# Reading the antibody interface on a DUF7480 domain from Winslowiella

## The surface being covered

The binder covers a patch with two characters. One side is strand, largely hydrophobic, with a phenylalanine, leucines, a valine and a cysteine offering greasy side chains. The other is loop, more polar, with serines, a glutamine, a lysine and an arginine around a tyrosine. The target is the DUF7480 domain-containing protein from Winslowiella, and the binder is an antibody Fv, a VH paired with a VL.

Structures and outcomes here are all computed; no affinity has been measured, so whether any of these designs really binds is unknown.

Target: MMKSSILLLLVFILAGCESADPRPKIFPANVFTLNDHVCVLVPAAEGEFLLSVEINGTGSEERLRKVFIHNKPIYLSSQRCVPLFGYQFESGRAYGVSVQAVTQENQQNNTAGRIYTVSFSLWKDQSNKLQVAIQ

Starting design: VH: QVQLQQSGAEVKKPGSSVKVSCKASGGSFGLYVISWVRQAPGQGLEWMGGIVIITKTPNYAQKFQGRVTITADESTSTAYMELSSLRSEDTAVYYCAQLDLETDFFEYWGKGTLVTVSS VL: SYVLTQPPSASGTPGQRVAISCSGSNSDVDLDDVHWYQQLPGAAPKLLIYSNNKRPSGVPDRFSGSNSGTSASLAISRLQSEDEADYYCAALDSKPDETVFGGGTKVTVL

Folding the sequences together gives this model.
């Protein structure tokens, strides 16, 4: 009985170390409507800049994938919408948005950055105003 | 048009705290950022921090981290800035300013609140 | 941390052109969007120019802005006595994610 309890504790310690996955950590993003525009907010850490933006809609032919390698950095802010580069959202569809962010320290040290994601649906209410629902 | 109405002037002793209010009217308060900018007598503008109203997420200038608290009450369309451990160099006019989430410039400004810190 | 540098003062006579520079602390790095605020004596700041060169409604066309990459400039053409004010440039400091103001330029109309 005691030997089995010690082995279980060692397994839990090792499983805790596996939570330090070298892949980018995934965080939720927030989404809102602002004057009939879609706004995505991310809780950006200091010095995070945009590596990529992806937008996929159900049944939409238009998909966005922009990757920012060798470009002047576009820094992210927790106080401003993520740039979506003129992507045209349509009411009545569901969307997924994925924002990959890195710092200069991440790039210099070859360490993982962050991915911010949100899934949502859009519709027009009775006043013809754009509304958003997460999930 | 958005209007920002600030609380009145205050006189405070060193070591105390001050809480300045900023009430917004004429817009959708929950969709904006309220920022606080101060100006000491004869000096320039200094950004202190801001709050995203809908997420209630504050962001503070590093200089004020630990002394400033920015909050918002959506039901009254009012933002607050509290500065603690006041010193004489905190004597300034404190402005609130509003921007939306798609911009990085201050479109609307309050008239300012003079805070005087003296013994 | 990032610093925006402005001349402390500028002057001109009515009808002249006055220009105010705004440069970042690292002149080898391009500036992001620069905004300009006018502060009349005893008043709150007012948005004058946004996103380098755009005027809000109600701002006269004698105010103009530019950004050459490493330096931004505000120009006041046909200078008038009511233009006597303090002028501040502003930009984001992306590393600590803070708004930074220049030190301000007092414009005097002689």
């Amino acid at each position: 009985m005691m030997k089995s309890s010690i082995l279980l504790l060692l397994v839990f310690i090792l499983a805790g170390c596996e939570s330090a996955d070298p892949r980018p950590k995934i965080f939720p993003a927030n989404v809102f409507t602002l004057n009939d525009h879609v706004c995505v907010l991310v809780p950006a850490a200091e010095g995070e800049f945009l590596l990529s933006v992806e937008i996929n809609g159900t049944g939409s032919e238009e998909r966005l994938r922009k990757v920012f390698i060798h470009n002047k950095p576009i820094y992210l802010s927790s106080q401003r919408c993520v740039p979506l580069f003129g992507y045209q959202f349509e009411s009545g569809r569901a969307y997924g948005v994925s924002v990959q962010a890195v710092t200069q320290e991440n790039q210099q040290n070859n360490t993982a950055g962050r991915i911010y994601t949100v899934s949502f649906s859009l519709w027009k209410d009775q006043s013809n105003k754009l509304q958003v629902a997460i999930q | 048009q958005v209007q920002l109405q600030q609380s009145g002037a205050e006189v405070k002793k060193p070591g105390s705290s001050v809480k300045v209010s900023c009430k917004a009217s004429g817009g959708s308060f929950g969709l904006y950022v309220i920022s606080w900018v101060r100006q000491a007598p004869g000096q320039g503008l200094e950004w202190m921090g801001g709050i995203v109203i809908i997420t209630k997420t504050p962001n503070y200038a590093q200089k004020f981290q630990g002394r400033v608290t920015i909050t918002a009450d959506e039901s009254t369309s009012t933002a607050y800035m509290e500065l603690s451990s006041l010193r004489s160099e905190d004597t300034a006019v404190y402005y609130c300013a509003q921007l939306d989430l798609e911009t990085d410039f201050f479109e609307y400004w309050g008239k300012g609140t003079l805070v005087t810190v003296s013994s | 941390s990032y610093v925006l540098t402005q001349p402390p003062s500028a002057s001109g006579t009515p009808g002249q052109r006055v220009a105010i520079s705004c440069s970042g602390s690292n002149s080898d790095v391009d500036l992001d969007d620069v905004h300009w605020y006018q502060q009349l004596p005893g008043a709150a700041p007012k948005l004058l120019i946004y996103s380098n060169n755009k005027r809000p409604s109600g701002v006269p066309d004698r105010f103009s802005g530019s950004n050459s990459g490493t330096s931004a400039s505000l120009a006041i053409s046909r200078l008038q006595s009511e233009d006597e004010a303090d002028y501040y440039c502003a930009a984001l400091d992306s590393k600590p994610d803070e708004t930074v103001f220049g030190g301000g330029t007092k414009v005097t109309v002689l």

Residues are numbered sequentially along each chain as shown, not by an antibody numbering scheme.

In the starting model, VH handles the strands. Leu31 and Glu102 lie against target Leu34, Ile54 covers Phe32, and Leu101 sits on Cys39 and Leu41 while its backbone hydrogen-bonds with the backbone of Cys81. Val52 and Asn59 rest on Gln79. VL takes the loops: Asp32 forms a salt bridge with Lys72, Leu92 covers Arg80, Ser94 meets Tyr75, and Asp97 hydrogen-bonds to Ser77. This design is the first reference.

## VH CDR2 and CDR3 over the strands

The first mutant combines three mutations: valine in place of Ile54 and phenylalanine in place of Glu102 in VH, and leucine in place of Pro96 in VL. In this model, the trio appears to leave the binder far better at binding the target. Glu102 touches only Leu34, whereas Phe102 reaches Leu34, His37, Val38, Cys39 and Cys81. Val54 keeps the contact with Phe32, and residue 96 stays at the margin near Glu46. In VL, Lys95 now meets Tyr75 and Asp97 adds a salt bridge with Arg80. A plausible reason is that an aromatic side chain suits this hydrophobic patch better than a charged one, but the three mutations are not separated. All three carry forward into the new reference.

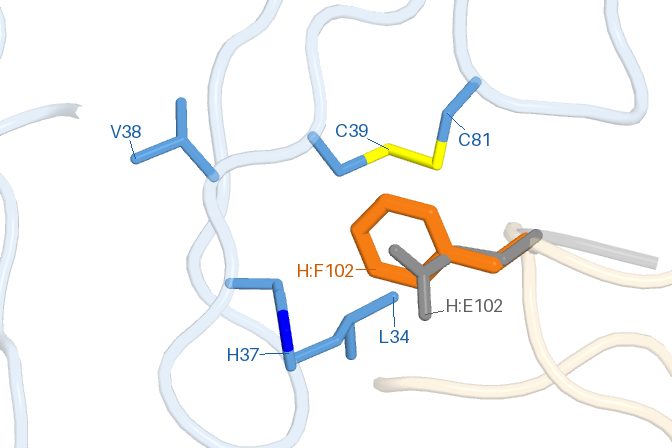
Phenylalanine in place of VH Glu102, with the old side chain gray, the new one orange and target residues Leu34, His37, Val38, Cys39 and Cys81 blue. These views use one predicted model apiece and draw its polar contacts as dashes; the text counts only contacts that most of the models share.

The next mutant has proline in place of VH Ile51. After this mutation, the predicted affinity for the target is far lower. Ile51 sits in CDR2 and has only marginal contact with Gln79, so little direct contact is at stake. The mutant's placement on the target is too uncertain to read new contacts from. Proline restricts the backbone, which may disturb the loop, though the contacts cannot confirm it. The reference is unchanged.

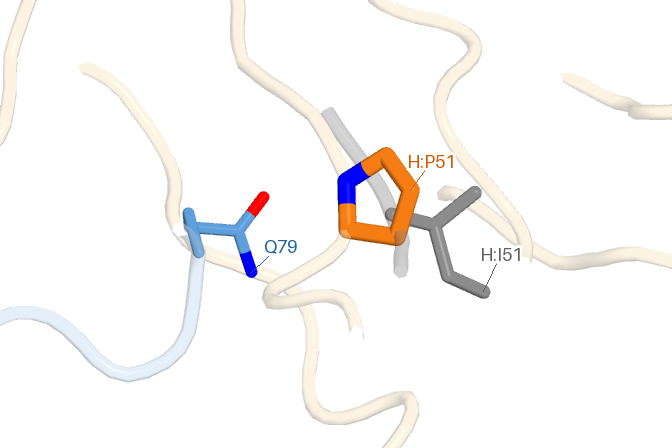
Proline in place of VH Ile51, laid onto the earlier design's pose, with target residue Gln79.

Another mutant brings tyrosine in place of Asn59 and tyrosine in place of Phe102 in VH, with glutamate in place of Asp97 in VL. What this combination produces, where the target is concerned, is much weaker predicted binding. In the reference, Asn59 rests on Gln79, Phe102 fills the hydrophobic patch, and Asp97 holds Ser77 and Arg80. None of these contacts can be traced reliably in the mutant. Tyr102 would bring a polar hydroxyl to a mostly greasy site, a possible cost, but the blame cannot be divided among three mutations. The reference stands.

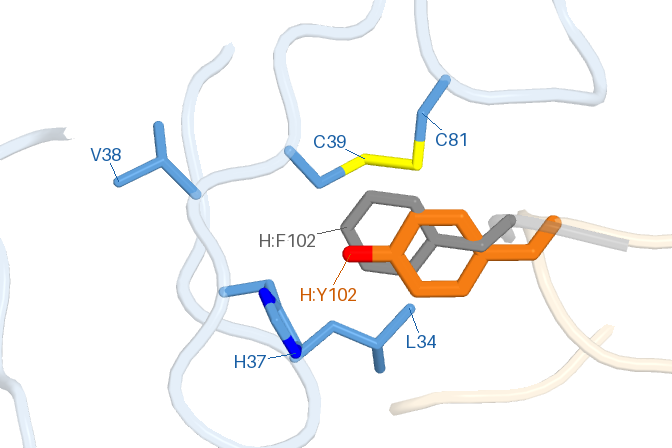
Tyrosine in place of VH Phe102, with target residues Leu34, His37, Val38, Cys39 and Cys81.

## VL CDR3 and the loop around Arg80

Here threonine replaces Val52 in VH, while phenylalanine replaces Leu96 and proline replaces Asp97 in VL. For binding to the target, this combination is predicted to be very harmful. Val52 lies on Gln79, Leu96 is peripheral, and Asp97 supplies both a hydrogen bond to Ser77 and a salt bridge with Arg80. The mutant has no dependable pose to compare. Proline has no negative charge to offer Arg80, which may contribute, but the other two mutations could matter as well. None of them is kept.

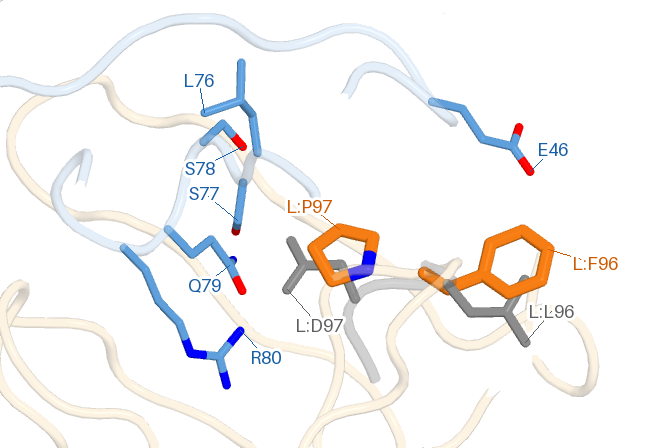
Proline in place of VL Asp97 and phenylalanine in place of VL Leu96, near target residues Glu46, Ser77, Gln79 and Arg80.

Arginine in place of VH Leu99 is tested alone, on the same side of the interface. In this model, the mutation appears to leave the binder better at binding the target. Leu99 has no steady partner there. The Arg99 side chain hydrogen-bonds to the backbone of Gln79, which probably accounts for some of the gain. It does so despite sitting near Arg80, a like charge, and despite the loss of the contact between VL Ser94 and Tyr75. Arg99 joins the reference.

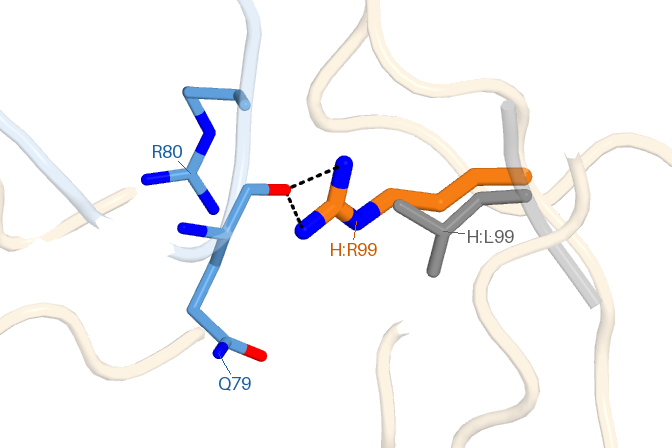
Arginine in place of VH Leu99, with target residues Gln79 and Arg80.

Glutamate in place of VL Asp97 now appears as a single mutation. After it, the predicted affinity for the target is about the same. Glu97 keeps the hydrogen bond to Ser77 and the salt bridge with Arg80, and its longer side chain also lies against Ser77, Gln79 and Arg80. VH Arg99 is no longer close to Arg80. Retaining the negative charge probably explains why little changes; the extra contact brings no clear predicted benefit. Aspartate stays in the reference.

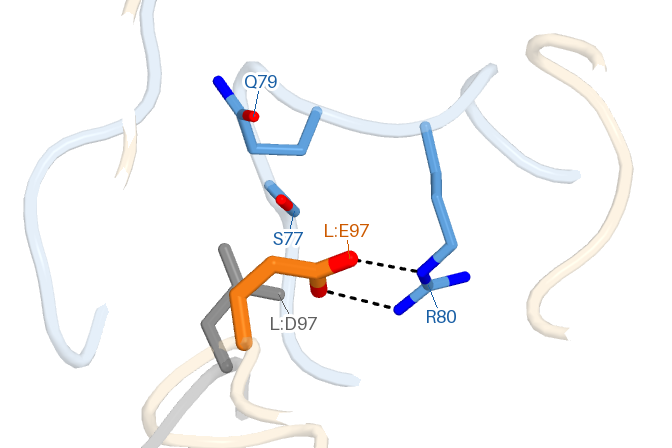
Glutamate in place of VL Asp97, with target residues Ser77, Gln79 and Arg80.

Two positions earlier in VL, arginine takes the place of Lys95. What this mutation produces, where the target is concerned, is essentially unaltered predicted binding. Lys95 lies against Tyr75, and so does Arg95. With the positive charge and the contact both preserved, a similar outcome is unsurprising. Lysine remains.

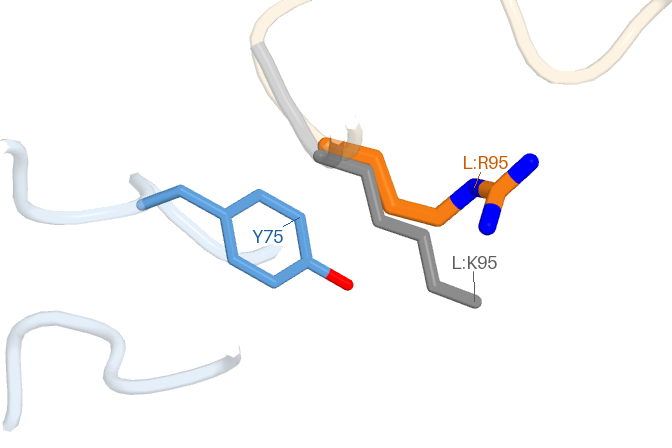
Arginine in place of VL Lys95, with target residue Tyr75.

Tyrosine in place of the same Lys95 is a larger chemical change, from a charged chain to an aromatic ring. For binding to the target, it is predicted to be inconsequential, or nearly so. Tyr95 still covers Tyr75. Taken with the arginine mutant, this suggests that contact with Tyr75 matters more here than positive charge. The reference keeps Lys95.

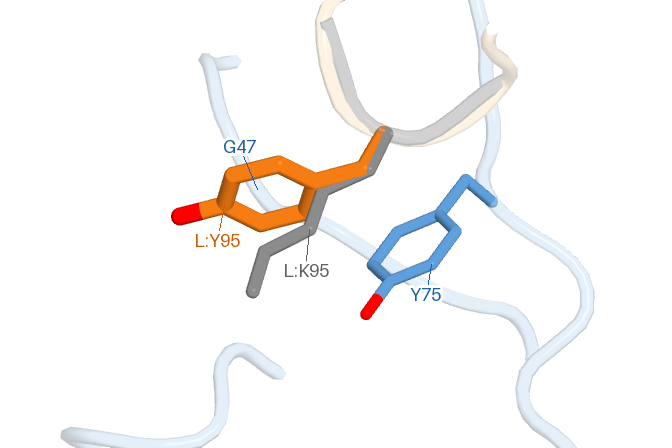
Tyrosine in place of VL Lys95, with target residues Gly47 and Tyr75.

## The VH loops between strand and Gln79

This mutant changes three VH residues: arginine in place of Asn59, glutamine in place of Asp100, and asparagine in place of Leu101. In this model, the combination appears to leave the binder far worse at binding the target. In the reference, Asn59 rests on Gln79, Asp100 lies against Leu34, and Leu101 covers Cys39 and Leu41 while its backbone pairs with that of Cys81. The mutant's pose is too unsure to show what replaces them. Asparagine puts a polar group where leucine meets hydrophobic neighbors, a likely weakness, but its share cannot be isolated. The reference is retained.

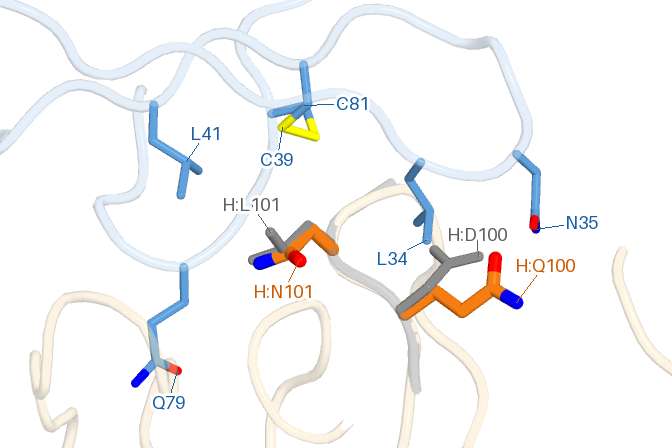
Asparagine in place of VH Leu101 and glutamine in place of VH Asp100, with target residues including Leu34, Cys39, Leu41 and Cys81.

Leucine in place of VH Gly50 puts a side chain where there was none. After this mutation, the predicted affinity for the target is lower. Gly50 only grazes Gln79; Leu50 rests firmly against it, and VL Asp97 gains a hydrogen bond to the same residue. However, the hydrogen bond from the backbone of VH Thr57 to Gln79 disappears. The added bulk may crowd a site that is already well served. Glycine stays.

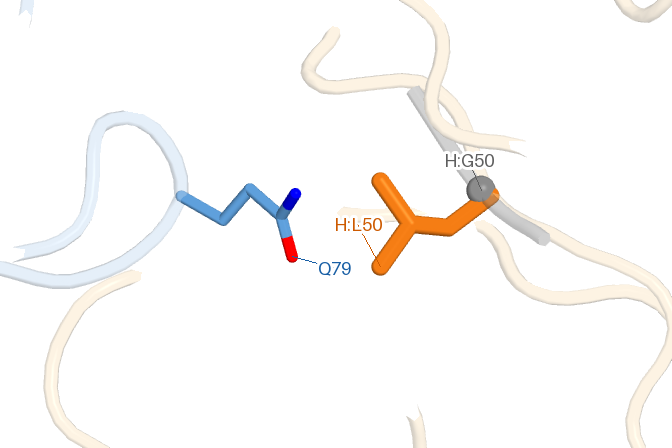
Leucine in place of VH Gly50, with target residue Gln79.

The next VH mutant has tyrosine in place of Val54, lysine in place of Thr57, and tyrosine in place of Asp104. What the three produce, where the target is concerned, is much weaker predicted binding. Yet Tyr54 still covers Phe32, and the backbone of Lys57 still hydrogen-bonds to Gln79. Tyr104 even gains a hydrogen bond to Ser77 and contact with Arg80, where Asp104 has only marginal contact. The listed contacts therefore do not explain the drop, and no single mutation can be blamed. None is carried forward.

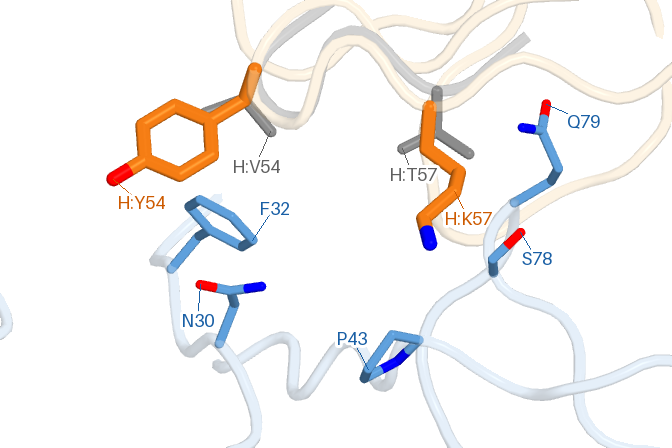
Lysine in place of VH Thr57 and tyrosine in place of VH Val54, with target residues including Phe32 and Gln79.

Tyrosine in place of Arg99 and isoleucine in place of Leu101 in VH are combined with tyrosine in place of Lys95 in VL. For binding to the target, this set is predicted to be very harmful. Tyr99 loses the hydrogen bond to the backbone of Gln79 and keeps only slight contact there. Ile101 retains Cys39 and the backbone pairing with Cys81, but trades Leu41 for the Cys81 side. Tyr95 covers Gly47 and Tyr75, and Ser94 regains Tyr75. Since tyrosine at 95 is nearly neutral alone, suspicion falls on the two VH mutations or on the combination. The reference holds.

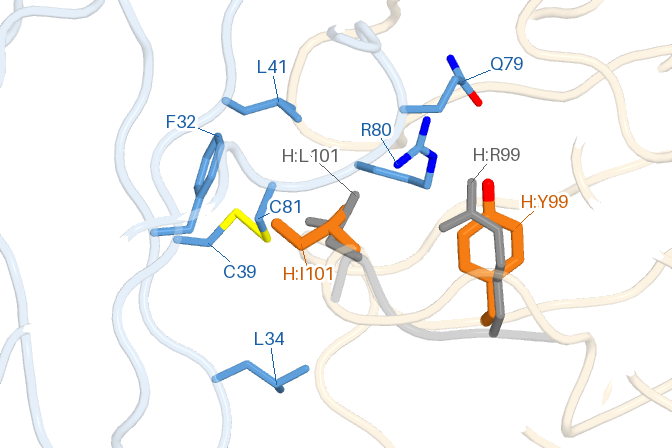
Isoleucine in place of VH Leu101 and tyrosine in place of VH Arg99, with target residues including Cys39, Leu41, Gln79 and Cys81.

Further along CDR3, tyrosine replaces VH Phe105. In this model, the mutation appears to leave the binder no better or worse at binding the target. Neither side chain has a steady target contact, which fits the flat outcome. Phenylalanine is kept.

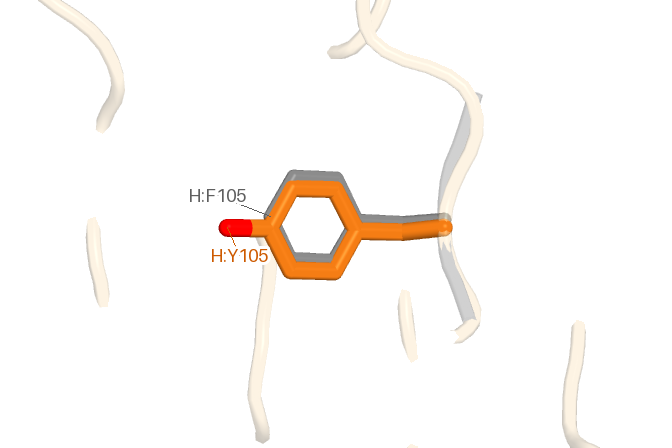
Tyrosine in place of VH Phe105, with no target residue close enough to be drawn.

## VH CDR1 and CDR2 beside Phe32 and Leu41

This mutant has tyrosine in place of Val33 and proline in place of Val54 in VH, plus alanine in place of Ser94 in VL. After these mutations, the predicted affinity for the target is lower. Some contacts improve: Tyr33 settles on Gln79, Ala94 meets Tyr75, and Pro54 still covers Phe32. Elsewhere, Leu31 loses Phe32, Asp100 loses Leu34, and Leu101 shifts from Leu41 to Leu34. The lost strand contacts may outweigh the gains, but no mutation can be singled out. The reference is unchanged.

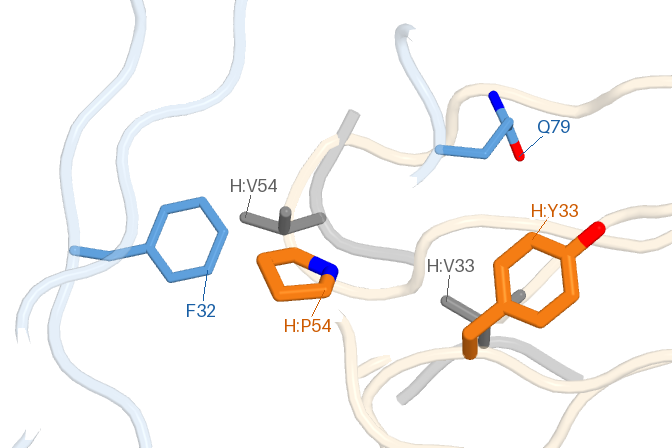
Proline in place of VH Val54 and tyrosine in place of VH Val33, with target residues Phe32 and Gln79.

Methionine in place of VH Val52 is a single mutation at the center of CDR2. What it produces, where the target is concerned, is weaker predicted binding. Val52 rests on Gln79, while Met52 turns to Leu41. Three neighbors lose contacts: Val54 with Phe32, Asn59 with Gln79, and Leu101 with Leu41. The longer side chain probably displaces them. Valine stays.

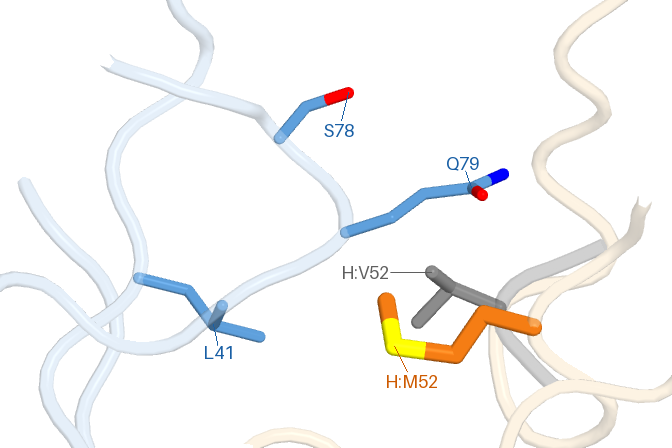
Methionine in place of VH Val52, with target residues Leu41, Ser78 and Gln79.

## The complete interface

The best design overall is the reference set by the Arg99 mutant. It differs from the start by Val54, Arg99 and Phe102 in VH and Leu96 in VL, and it is predicted to bind far better than the starting design, with a confident modelled interface.

Final design: VH: QVQLQQSGAEVKKPGSSVKVSCKASGGSFGLYVISWVRQAPGQGLEWMGGIVIVTKTPNYAQKFQGRVTITADESTSTAYMELSSLRSEDTAVYYCAQRDLFTDFFEYWGKGTLVTVSS VL: SYVLTQPPSASGTPGQRVAISCSGSNSDVDLDDVHWYQQLPGAAPKLLIYSNNKRPSGVPDRFSGSNSGTSASLAISRLQSEDEADYYCAALDSKLDETVFGGGTKVTVL

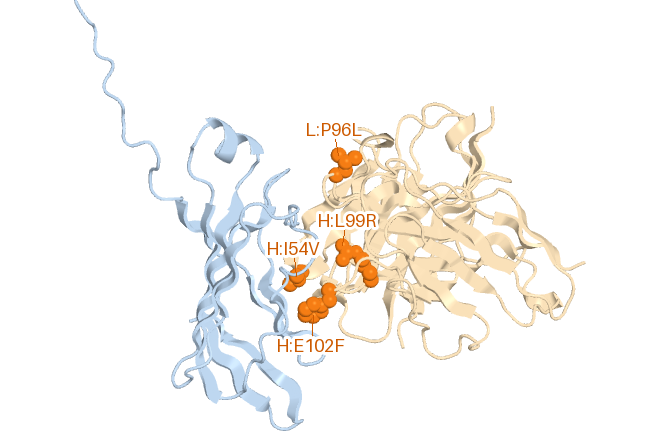
The whole final complex, with the target pale blue, the binder pale orange and the side chains that differ from the start shown as orange spheres.

## What this target wants from a binder

The predictions favor a hydrophobic VH surface over the strands. Leu31 and Val54 cover Phe32, Leu101 covers Cys39 and Leu41, and Phe102 spans the patch from Leu34 to Cys81. At 102, an aromatic without a polar group looks the safest choice, though both glutamate and tyrosine were tested only alongside other changes. Leu101 is best left alone: asparagine and isoleucine both appear in much weaker predicted mutants, again in company.

Around Gln79, the predictions favor compact CDR2 residues. Gly50 and Val52 each do worse when enlarged, to leucine and methionine respectively, even though new contacts form. Proline at 51 is best avoided. At 99, a side chain that can hydrogen-bond to the backbone of Gln79 is favored, and arginine does this despite its proximity to Arg80.

On the loop side, VL position 97 wants a negative charge for Arg80 and a hydrogen bond to Ser77; aspartate and glutamate serve about equally, while proline appears only in a poor combination. Position 95 needs contact with Tyr75 and tolerates lysine, arginine or tyrosine. VH Phe105 lies away from the target and offers little leverage.

The broader caution is that more contacts do not guarantee a better prediction. A new side chain should be judged by what its neighbors keep as well as by what it touches itself.